# An antibody Fv against a DUF2505 protein

The target was a DUF2505 domain-containing protein from Actinopolyspora: MHNGNLRRMTRRIEHHSMSRRPAARIHAALTDADCLRERLGAAKDGTAEVVSHTVTEHETRFQLRQRLPEGELPTVIRGVLGGAPLLERSESWRVREEGHFVGEVAATLRRVPSTITGSLWLRDLTPAERSVPEGASEEERPRISEFALRGEVAVHLPFLSERAEELLAGQLELVIEREREIIADWLRRGG

The starting Fv (H: heavy, L: light, each numbered sequentially; target residues carry no prefix): VH: QVQLVQSGAEVKKPGSSVKVSCKSSGGSIKRLIFSWVRQAPGQGLDWMGGIRPILGRKAYAQKFQGRVTISADIFSNTAYMELNSLTSEDTAVYFCARARRNQYGYSFDVWGQGTTVTVSS VL: QSALTQPPAVSGTPGQRVTISCSGSDSDIEYYFFNWYQQFPGTAPKLLIYSDDQRPSVVPDRFSGSKSGTSASLAISGLQSEDEAEYYCAAQDNYSPIAVFGGGTQLTVL

The predicted pose of the binder on its target:
Amino acid sequence: MHNGNLRRMTRRIEHHSMSRRPAARIHAALTDADCLRERLGAAKDGTAEVVSHTVTEHETRFQLRQRLPEGELPTVIRGVLGGAPLLERSESWRVREEGHFVGEVAATLRRVPSTITGSLWLRDLTPAERSVPEGASEEERPRISEFALRGEVAVHLPFLSERAEELLAGQLELVIEREREIIADWLRRGG
Amino acid sequence: QVQLVQSGAEVKKPGSSVKVSCKSSGGSIKRLIFSWVRQAPGQGLDWMGGIRPILGRKAYAQKFQGRVTISADIFSNTAYMELNSLTSEDTAVYFCARARRNQYGYSFDVWGQGTTVTVSS
Amino acid sequence: QSALTQPPAVSGTPGQRVTISCSGSDSDIEYYFFNWYQQFPGTAPKLLIYSDDQRPSVVPDRFSGSKSGTSASLAISGLQSEDEAEYYCAAQDNYSPIAVFGGGTQLTVL
Repeated sequence: MHNGNLRRMTRRIEHHSMSRRPAARIHAALTDADCLRERLGAAKDGTAEVVSHTVTEHETRFQLRQRLPEGELPTVIRGVLGGAPLLERSESWRVREEGHFVGEVAATLRRVPSTITGSLWLRDLTPAERSVPEGASEEERPRISEFALRGEVAVHLPFLSERAEELLAGQLELVIEREREIIADWLRRGG
Repeated sequence: QVQLVQSGAEVKKPGSSVKVSCKSSGGSIKRLIFSWVRQAPGQGLDWMGGIRPILGRKAYAQKFQGRVTISADIFSNTAYMELNSLTSEDTAVYFCARARRNQYGYSFDVWGQGTTVTVSS
Repeated sequence: QSALTQPPAVSGTPGQRVTISCSGSDSDIEYYFFNWYQQFPGTAPKLLIYSDDQRPSVVPDRFSGSKSGTSASLAISGLQSEDEAEYYCAAQDNYSPIAVFGGGTQLTVL
């Protein structure tokens, strides 16, 4: 491969979604320790947990141990991993400005040499960026906020790395969607 | 191209149960949301509940909580709704509908043809 | 007892513009996206408007939707006899399987 003498391509993951909720409300749920515990759920062996959670004036950092969903992995891959994979995840969020948040995530699978990284952002769209219905006044414009993740997955195994990377990326996308659904339920309950 | 095909009409006695199936053509159902919506004669649409098969997450309308069970079989691309303890007020057309997620959320873009359930003694 | 209230009936004549309202009683509906469905007698509903104001490509551009707070509106311009149907608003959060339907509005074209 002509560009392969440096390194092979990593597997990308991407997520993009819109919400009617203010970015600040979503950020509060994303970084709330109780909401994090709800998103982790209870693992049968008690391994899912919020390992650390630190809040400063401009930044929230946390570390999680998290089980990935079992139902997506092929039987062969589950056999290699010895069950549901355990993800060790570090995430931080910083306030850029009012209604605009940026984040970073890094993770690895326990027992599998792997590197997972991602950049996150969450912001309110400006009025100019939002669609305005016919006849609507400025105060009637629907609120829109944007959440996005762009990341990369590498699995450092001989012979299986590309397939394992593809499968892990798929699992991570499901985790993102599950967590977004749990956050939506959390916010609906007033949490 | 995508179609939802429901099981056929059913006539049931009060106190019994009914299970309606909804088979999807055109790809895996595991990342979709399936909902069940009923319509009694001359009435509006009445959301019963929904499931997202890959996440195993279900929601039920409070009106049906305890009487309805919604499930999905990813291998057969089929969603199911079972309603127990039927009364004559459960006489209705039962629709399945699927939602596909886009960046803005969910909408029911494909509906099944409906399954008429008649409850009479 | 729907959390979304629609007028039971609306009428108009060909060529007119009609509007169907949908009012939410729950304040959380402010954060939902509205969809609209059209239903002819004896058939399944059909998606007409999604995400408050978006149209599927097969839906004519004389149909439009809007949202303000917990309320939504469907507008039909250039009314045609084929538009005679029942119209339902629905509201749904971005990531929730829960949907709320309005009671429906019968549109009559005179």

All structures and binding effects described here were computed, and none was measured.

## CDR-L3 and the loops around it

The first candidate combined H:L55F and L:Y95W. H:Leu55 had rested on Arg178, while L:Tyr95 had hydrogen-bonded to His15 and Ser17 and lain against Arg180 and Glu181. Predicted binding was about unchanged, so the starting design remained the parent. The phenylalanine added Leu174, and the tryptophan reached Ile26, Phe147 and Ile183 but gave up His15, perhaps an even trade.

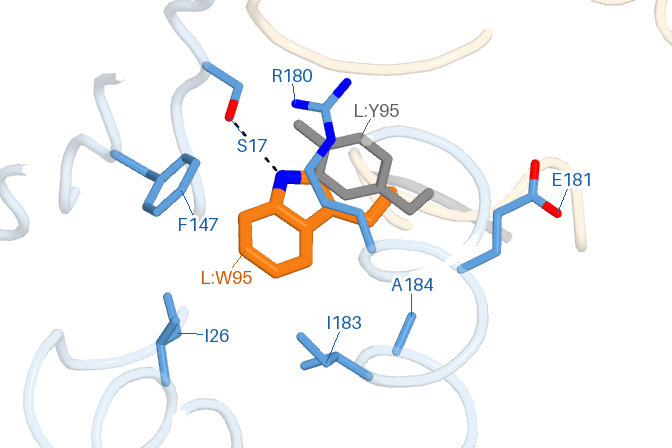
L:Y95W near Ile26, Phe147 and Arg180, with the old side chain gray, the new one orange and target residues blue. Only one of the repeated predictions is pictured each time, with dashes for its possible hydrogen bonds; the text follows the consensus of the predictions, so the two can differ.

H:L55F came next with L:Y31D, replacing a CDR-L1 tyrosine that lay against Arg20 and Arg21. The modelled interaction got weaker. The aspartate formed a salt bridge with Arg21, but L:Asp28 lost its own, so the charge pair may simply have moved at the cost of aromatic packing.

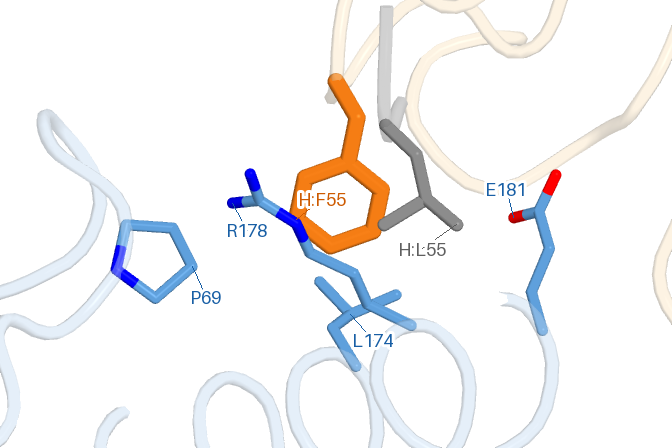
H:L55F with Pro69, Leu174, Arg178 and Glu181.

Another candidate paired L:Y95W with L:Y32A, trimming a tyrosine that only grazed Arg20, Arg21 and Arg188. It ranked level with the parent and was set aside. The tryptophan again found the hydrophobic patch, though without a hydrogen bond, and the alanine contributed little contact.

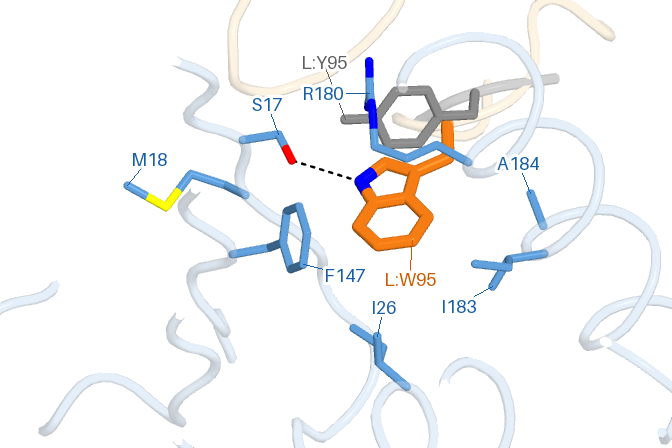
L:Y95W beside Ile26, Phe147, Arg180 and Ile183.

H:K30H and L:Y95E replaced a lysine salt-bridged to Glu72 and the tyrosine bonded to His15 and Ser17. Together they were predicted to impair binding. The histidine made no lasting contact. The glutamate paired with Arg180, which apparently could not repay the lost ring, hydrogen bonds and lysine bridge.

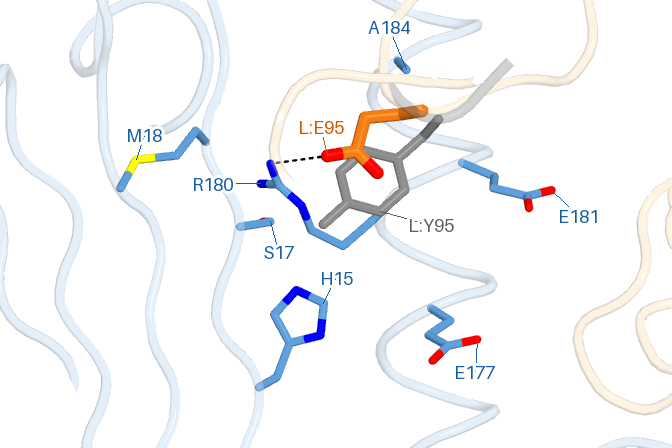
L:Y95E near His15, Ser17, Arg180 and Ala184.

## CDR-H3 and its neighbors

H:R101F and L:S96T altered two lightly engaged residues: the arginine brushed His15, Ser17 and Glu177, and the serine skimmed Asp185. This candidate ranked lower. The phenylalanine hardly met the target, and the threonine pressed against Glu181 and Asp185. Lost contacts from H:Lys30 to Glu72 and from L:Asp93 to Arg21 may have mattered more.

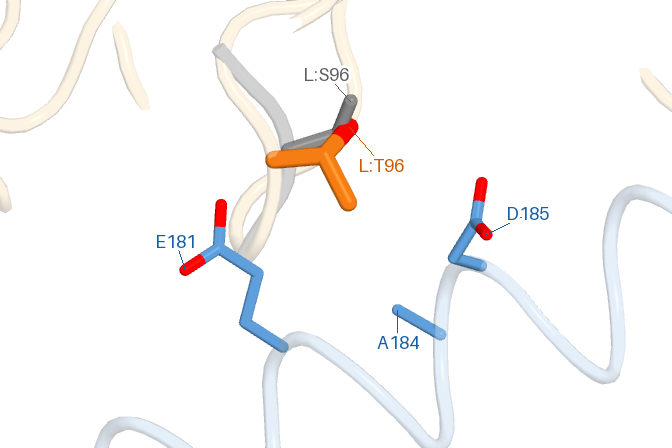
L:S96T beside Glu181, Ala184 and Asp185.

H:R101Y changed the same peripheral arginine, alongside H:R52F, which removed a salt bridge to Glu177. The pair was predicted to bind far more weakly. No reliable binding arrangement emerged, leaving no contacts to read, though losing the charge partner of Glu177 was a plausible cause.

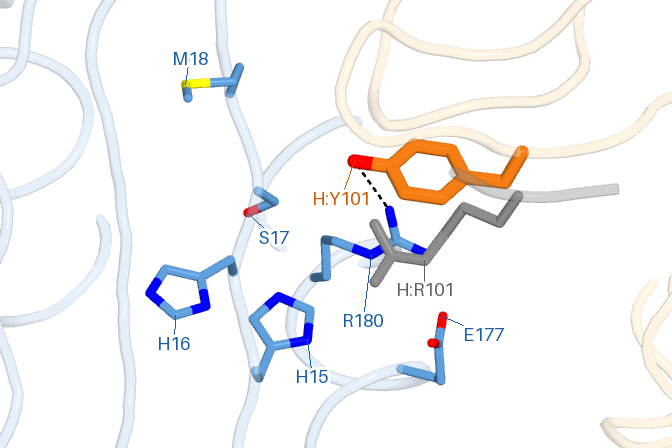
H:R101Y with His15, Ser17, Glu177 and Arg180.

L:N94S and L:Y95W changed adjacent residues, the asparagine bonded to the Met18 backbone and the tyrosine to His15 and Ser17. They were predicted to improve binding, and this candidate became the parent. The serine bonded to Ser19, while the tryptophan took over the Met18 bond and packed against Ile26, Phe147, Arg180 and Ile183. Since tryptophan had brought no gain with other partners, the smaller neighbor may have helped it settle.

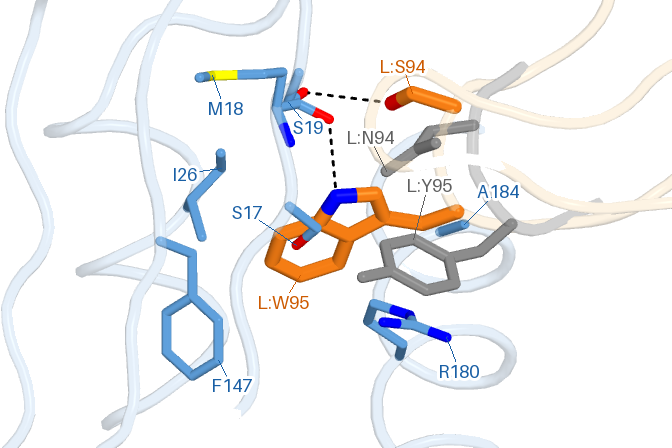
L:N94S and L:Y95W near Met18, Ser19, Ile26 and Phe147.

H:K30G and H:R101Y followed. In this parent, the lysine only brushed Gly71 and Glu72, and the arginine sat against the like-charged Arg180. The modelled interaction held steady, and neither edit was kept. The glycine made no stable contact, and the tyrosine hydrogen-bonded to Arg180. Its tolerance here cast suspicion on H:R52F for the earlier drop, although the parents differed.

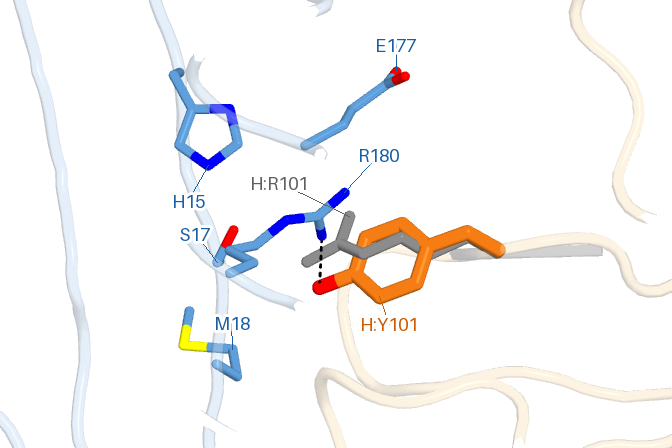
H:R101Y near Ser17, Met18 and Arg180.

## The light chain and the arginine cluster

L:Y31D was tried with L:D93E. The tyrosine had covered Arg20, Arg21 and Pro22, and the aspartate had bridged Arg21 and Arg188. Predicted to bind more tightly, this candidate took over as parent. L:Glu93 kept both bridges, L:Asp31 paired with Arg25 and Arg143, and L:Tyr32 gained a hydrogen bond to Arg21. Unlike in its earlier appearance, L:Asp31 recruited fresh arginines, suggesting that an acid's value depended on its surroundings.

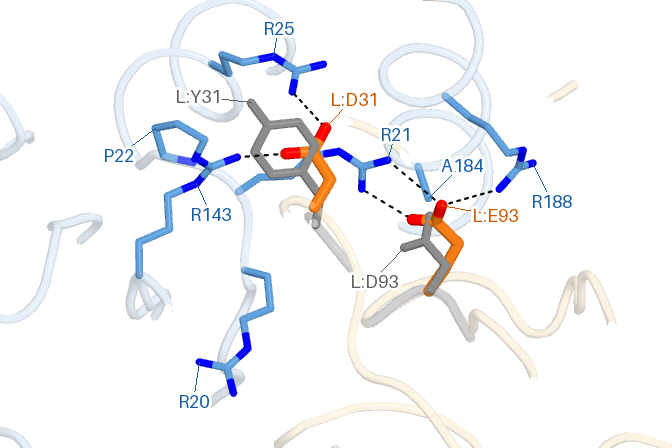
L:Y31D and L:D93E among Arg21, Arg25, Arg143 and Arg188.

L:D31Y and L:W95Y restored two tyrosines, replacing the acid paired with Arg25 and Arg143 and the tryptophan on the hydrophobic patch. The result ranked lower. L:Tyr31 returned to Arg20 and Arg21, and L:Tyr95 bonded to His15 but fell short of Ile26, Phe147 and Ile183. Both the lost bridges and the lost packing probably counted.

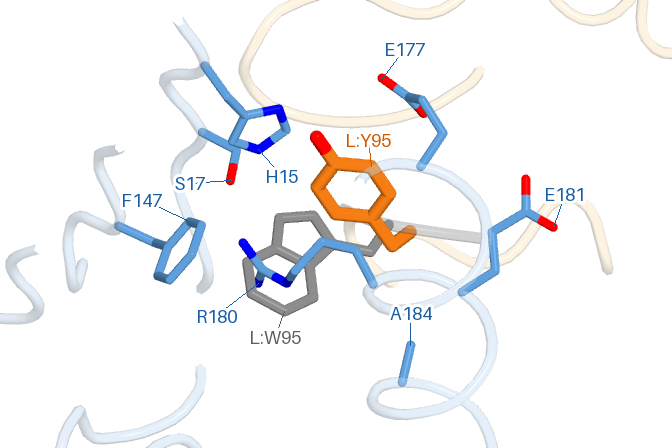
L:W95Y near His15, Ser17, Phe147 and Arg180.

## Around Glu181, Asp185 and Arg188

H:R57Y and L:E30D changed an arginine bridging Glu181 and Asp185 and a glutamate bridging Arg143. The modelled interaction weakened. The tyrosine lay against Arg178 and Glu181 without replacing the charge, and the shorter aspartate scarcely reached Arg143. Either loss could have been responsible.

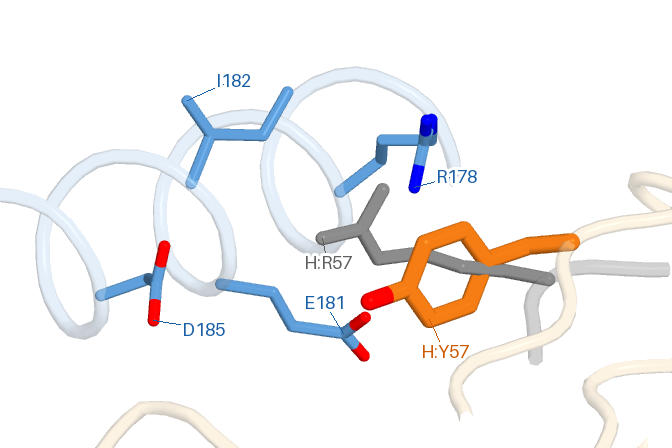
H:R57Y beside Arg178, Glu181 and Asp185.

L:Y32Q and L:I98D replaced the tyrosine bonded to Arg21 and an isoleucine resting on Arg188. Predicted binding stayed much the same, as did the parent. The glutamine lost the bond, and the aspartate bridged Arg188 but sat near Asp185, so attraction and repulsion may have cancelled.

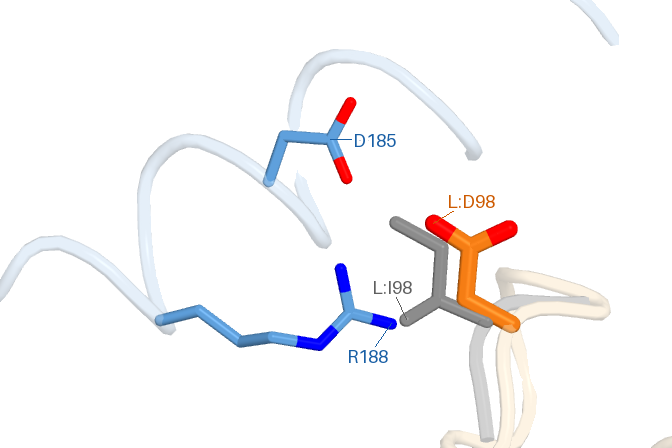
L:I98D with Asp185 and Arg188.

L:I98H changed that same isoleucine, together with H:I33V at a position with no sustained target contact. This candidate ranked higher and became the parent. The histidine still lay against Arg188 and the valine stayed clear of the target, so the contacts did not explain the gain.

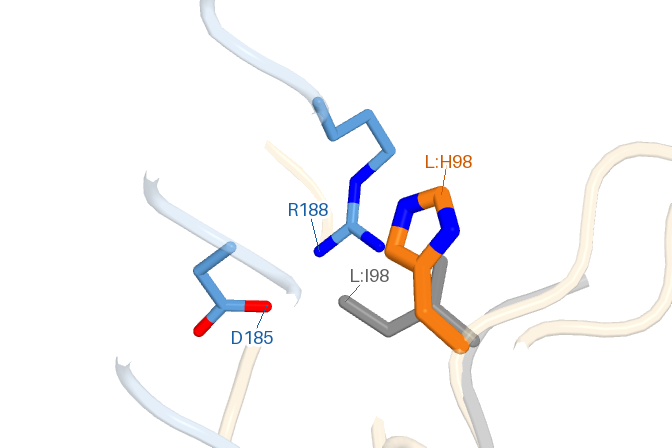
L:I98H with Asp185 and Arg188.

## Both sides of the Met18 strand

H:R57E reversed the charge facing Glu181 and Asp185, while L:F33T removed a ring packed against Met18, Ser19, Arg20 and Ile144. The edits were predicted to impair binding severely. The Fv shifted, losing the H:Arg52 bridge to Glu177 and the H:Gln103 bond to His16. The glutamate rested on Arg178 and the threonine only grazed Arg143. Charge repulsion and lost packing could both have driven the move.

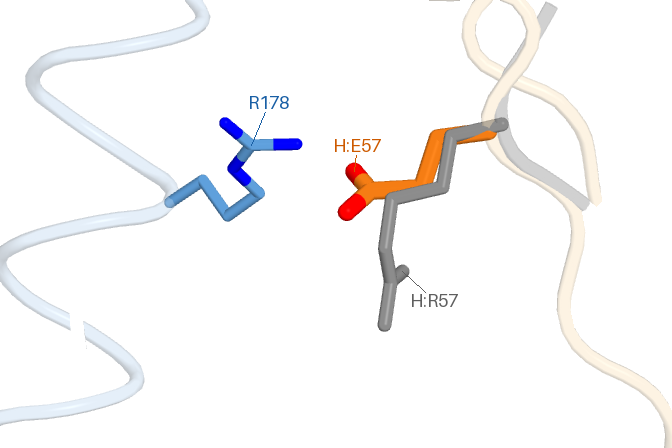
H:R57E near Arg178, with the old binder laid onto the new pose.

L:D31Y and L:W95Y were then applied to the current parent, again replacing the acid at Arg25 and Arg143 and the tryptophan at Ile26, Phe147 and Ile183. This time the modelled interaction got much weaker. L:Tyr31 covered Arg20 through Pro22, and L:Tyr95 held only Ser17 and Arg180. L:Glu30 also lost Arg143, which may have deepened the drop.

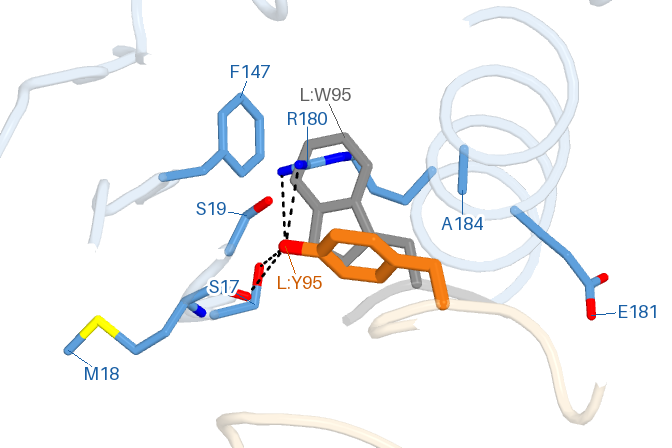
L:W95Y near Ser17, Phe147, Arg180 and Glu181.

## What the target wants

The best design carried H:I33V, L:Y31D, L:D93E, L:N94S, L:Y95W and L:I98H, and ranked far higher than the start: VH: QVQLVQSGAEVKKPGSSVKVSCKSSGGSIKRLVFSWVRQAPGQGLDWMGGIRPILGRKAYAQKFQGRVTISADIFSNTAYMELNSLTSEDTAVYFCARARRNQYGYSFDVWGQGTTVTVSS VL: QSALTQPPAVSGTPGQRVTISCSGSDSDIEDYFFNWYQQFPGTAPKLLIYSDDQRPSVVPDRFSGSKSGTSASLAISGLQSEDEAEYYCAAQESWSPHAVFGGGTQLTVL

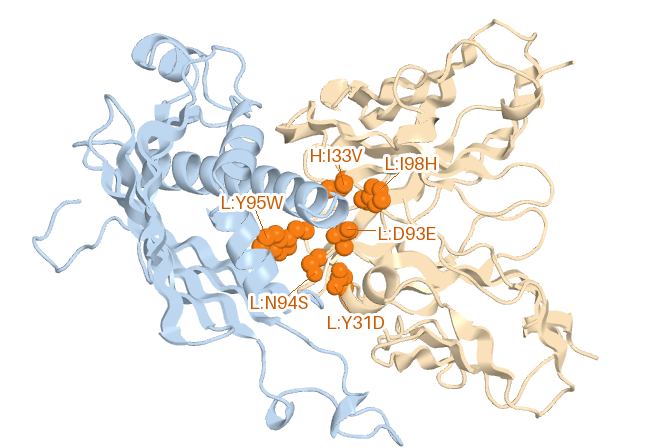
The final complex, with the target pale blue, the binder pale orange and side chains that differ from the start as orange spheres.

The predictions favored matching charge on both sides of the site. Acids at L:30, L:31 and L:93 served Arg21, Arg25, Arg143 and Arg188, with the longer glutamate at L:30 and L:93. Arginines at H:52 and H:57 served Glu177, Glu181 and Asp185.

Between those regions, the models favored tryptophan at L:95 against Ile26, Phe147 and Ile183, with a small serine at L:94. The best design also kept phenylalanine at L:33 against Met18 through Arg20, H:Gln103 bonded to His16 and Met18, and aliphatic residues at H:54 and H:55 on Leu174. H:30 and H:101 appeared more forgiving.

The predictions argued against removing or reversing the CDR-H2 charges, shrinking L:Phe33, putting an acid at L:95, or restoring both tyrosines at L:31 and L:95. Because every edit came paired, these preferences are firmer for combinations than for single residues.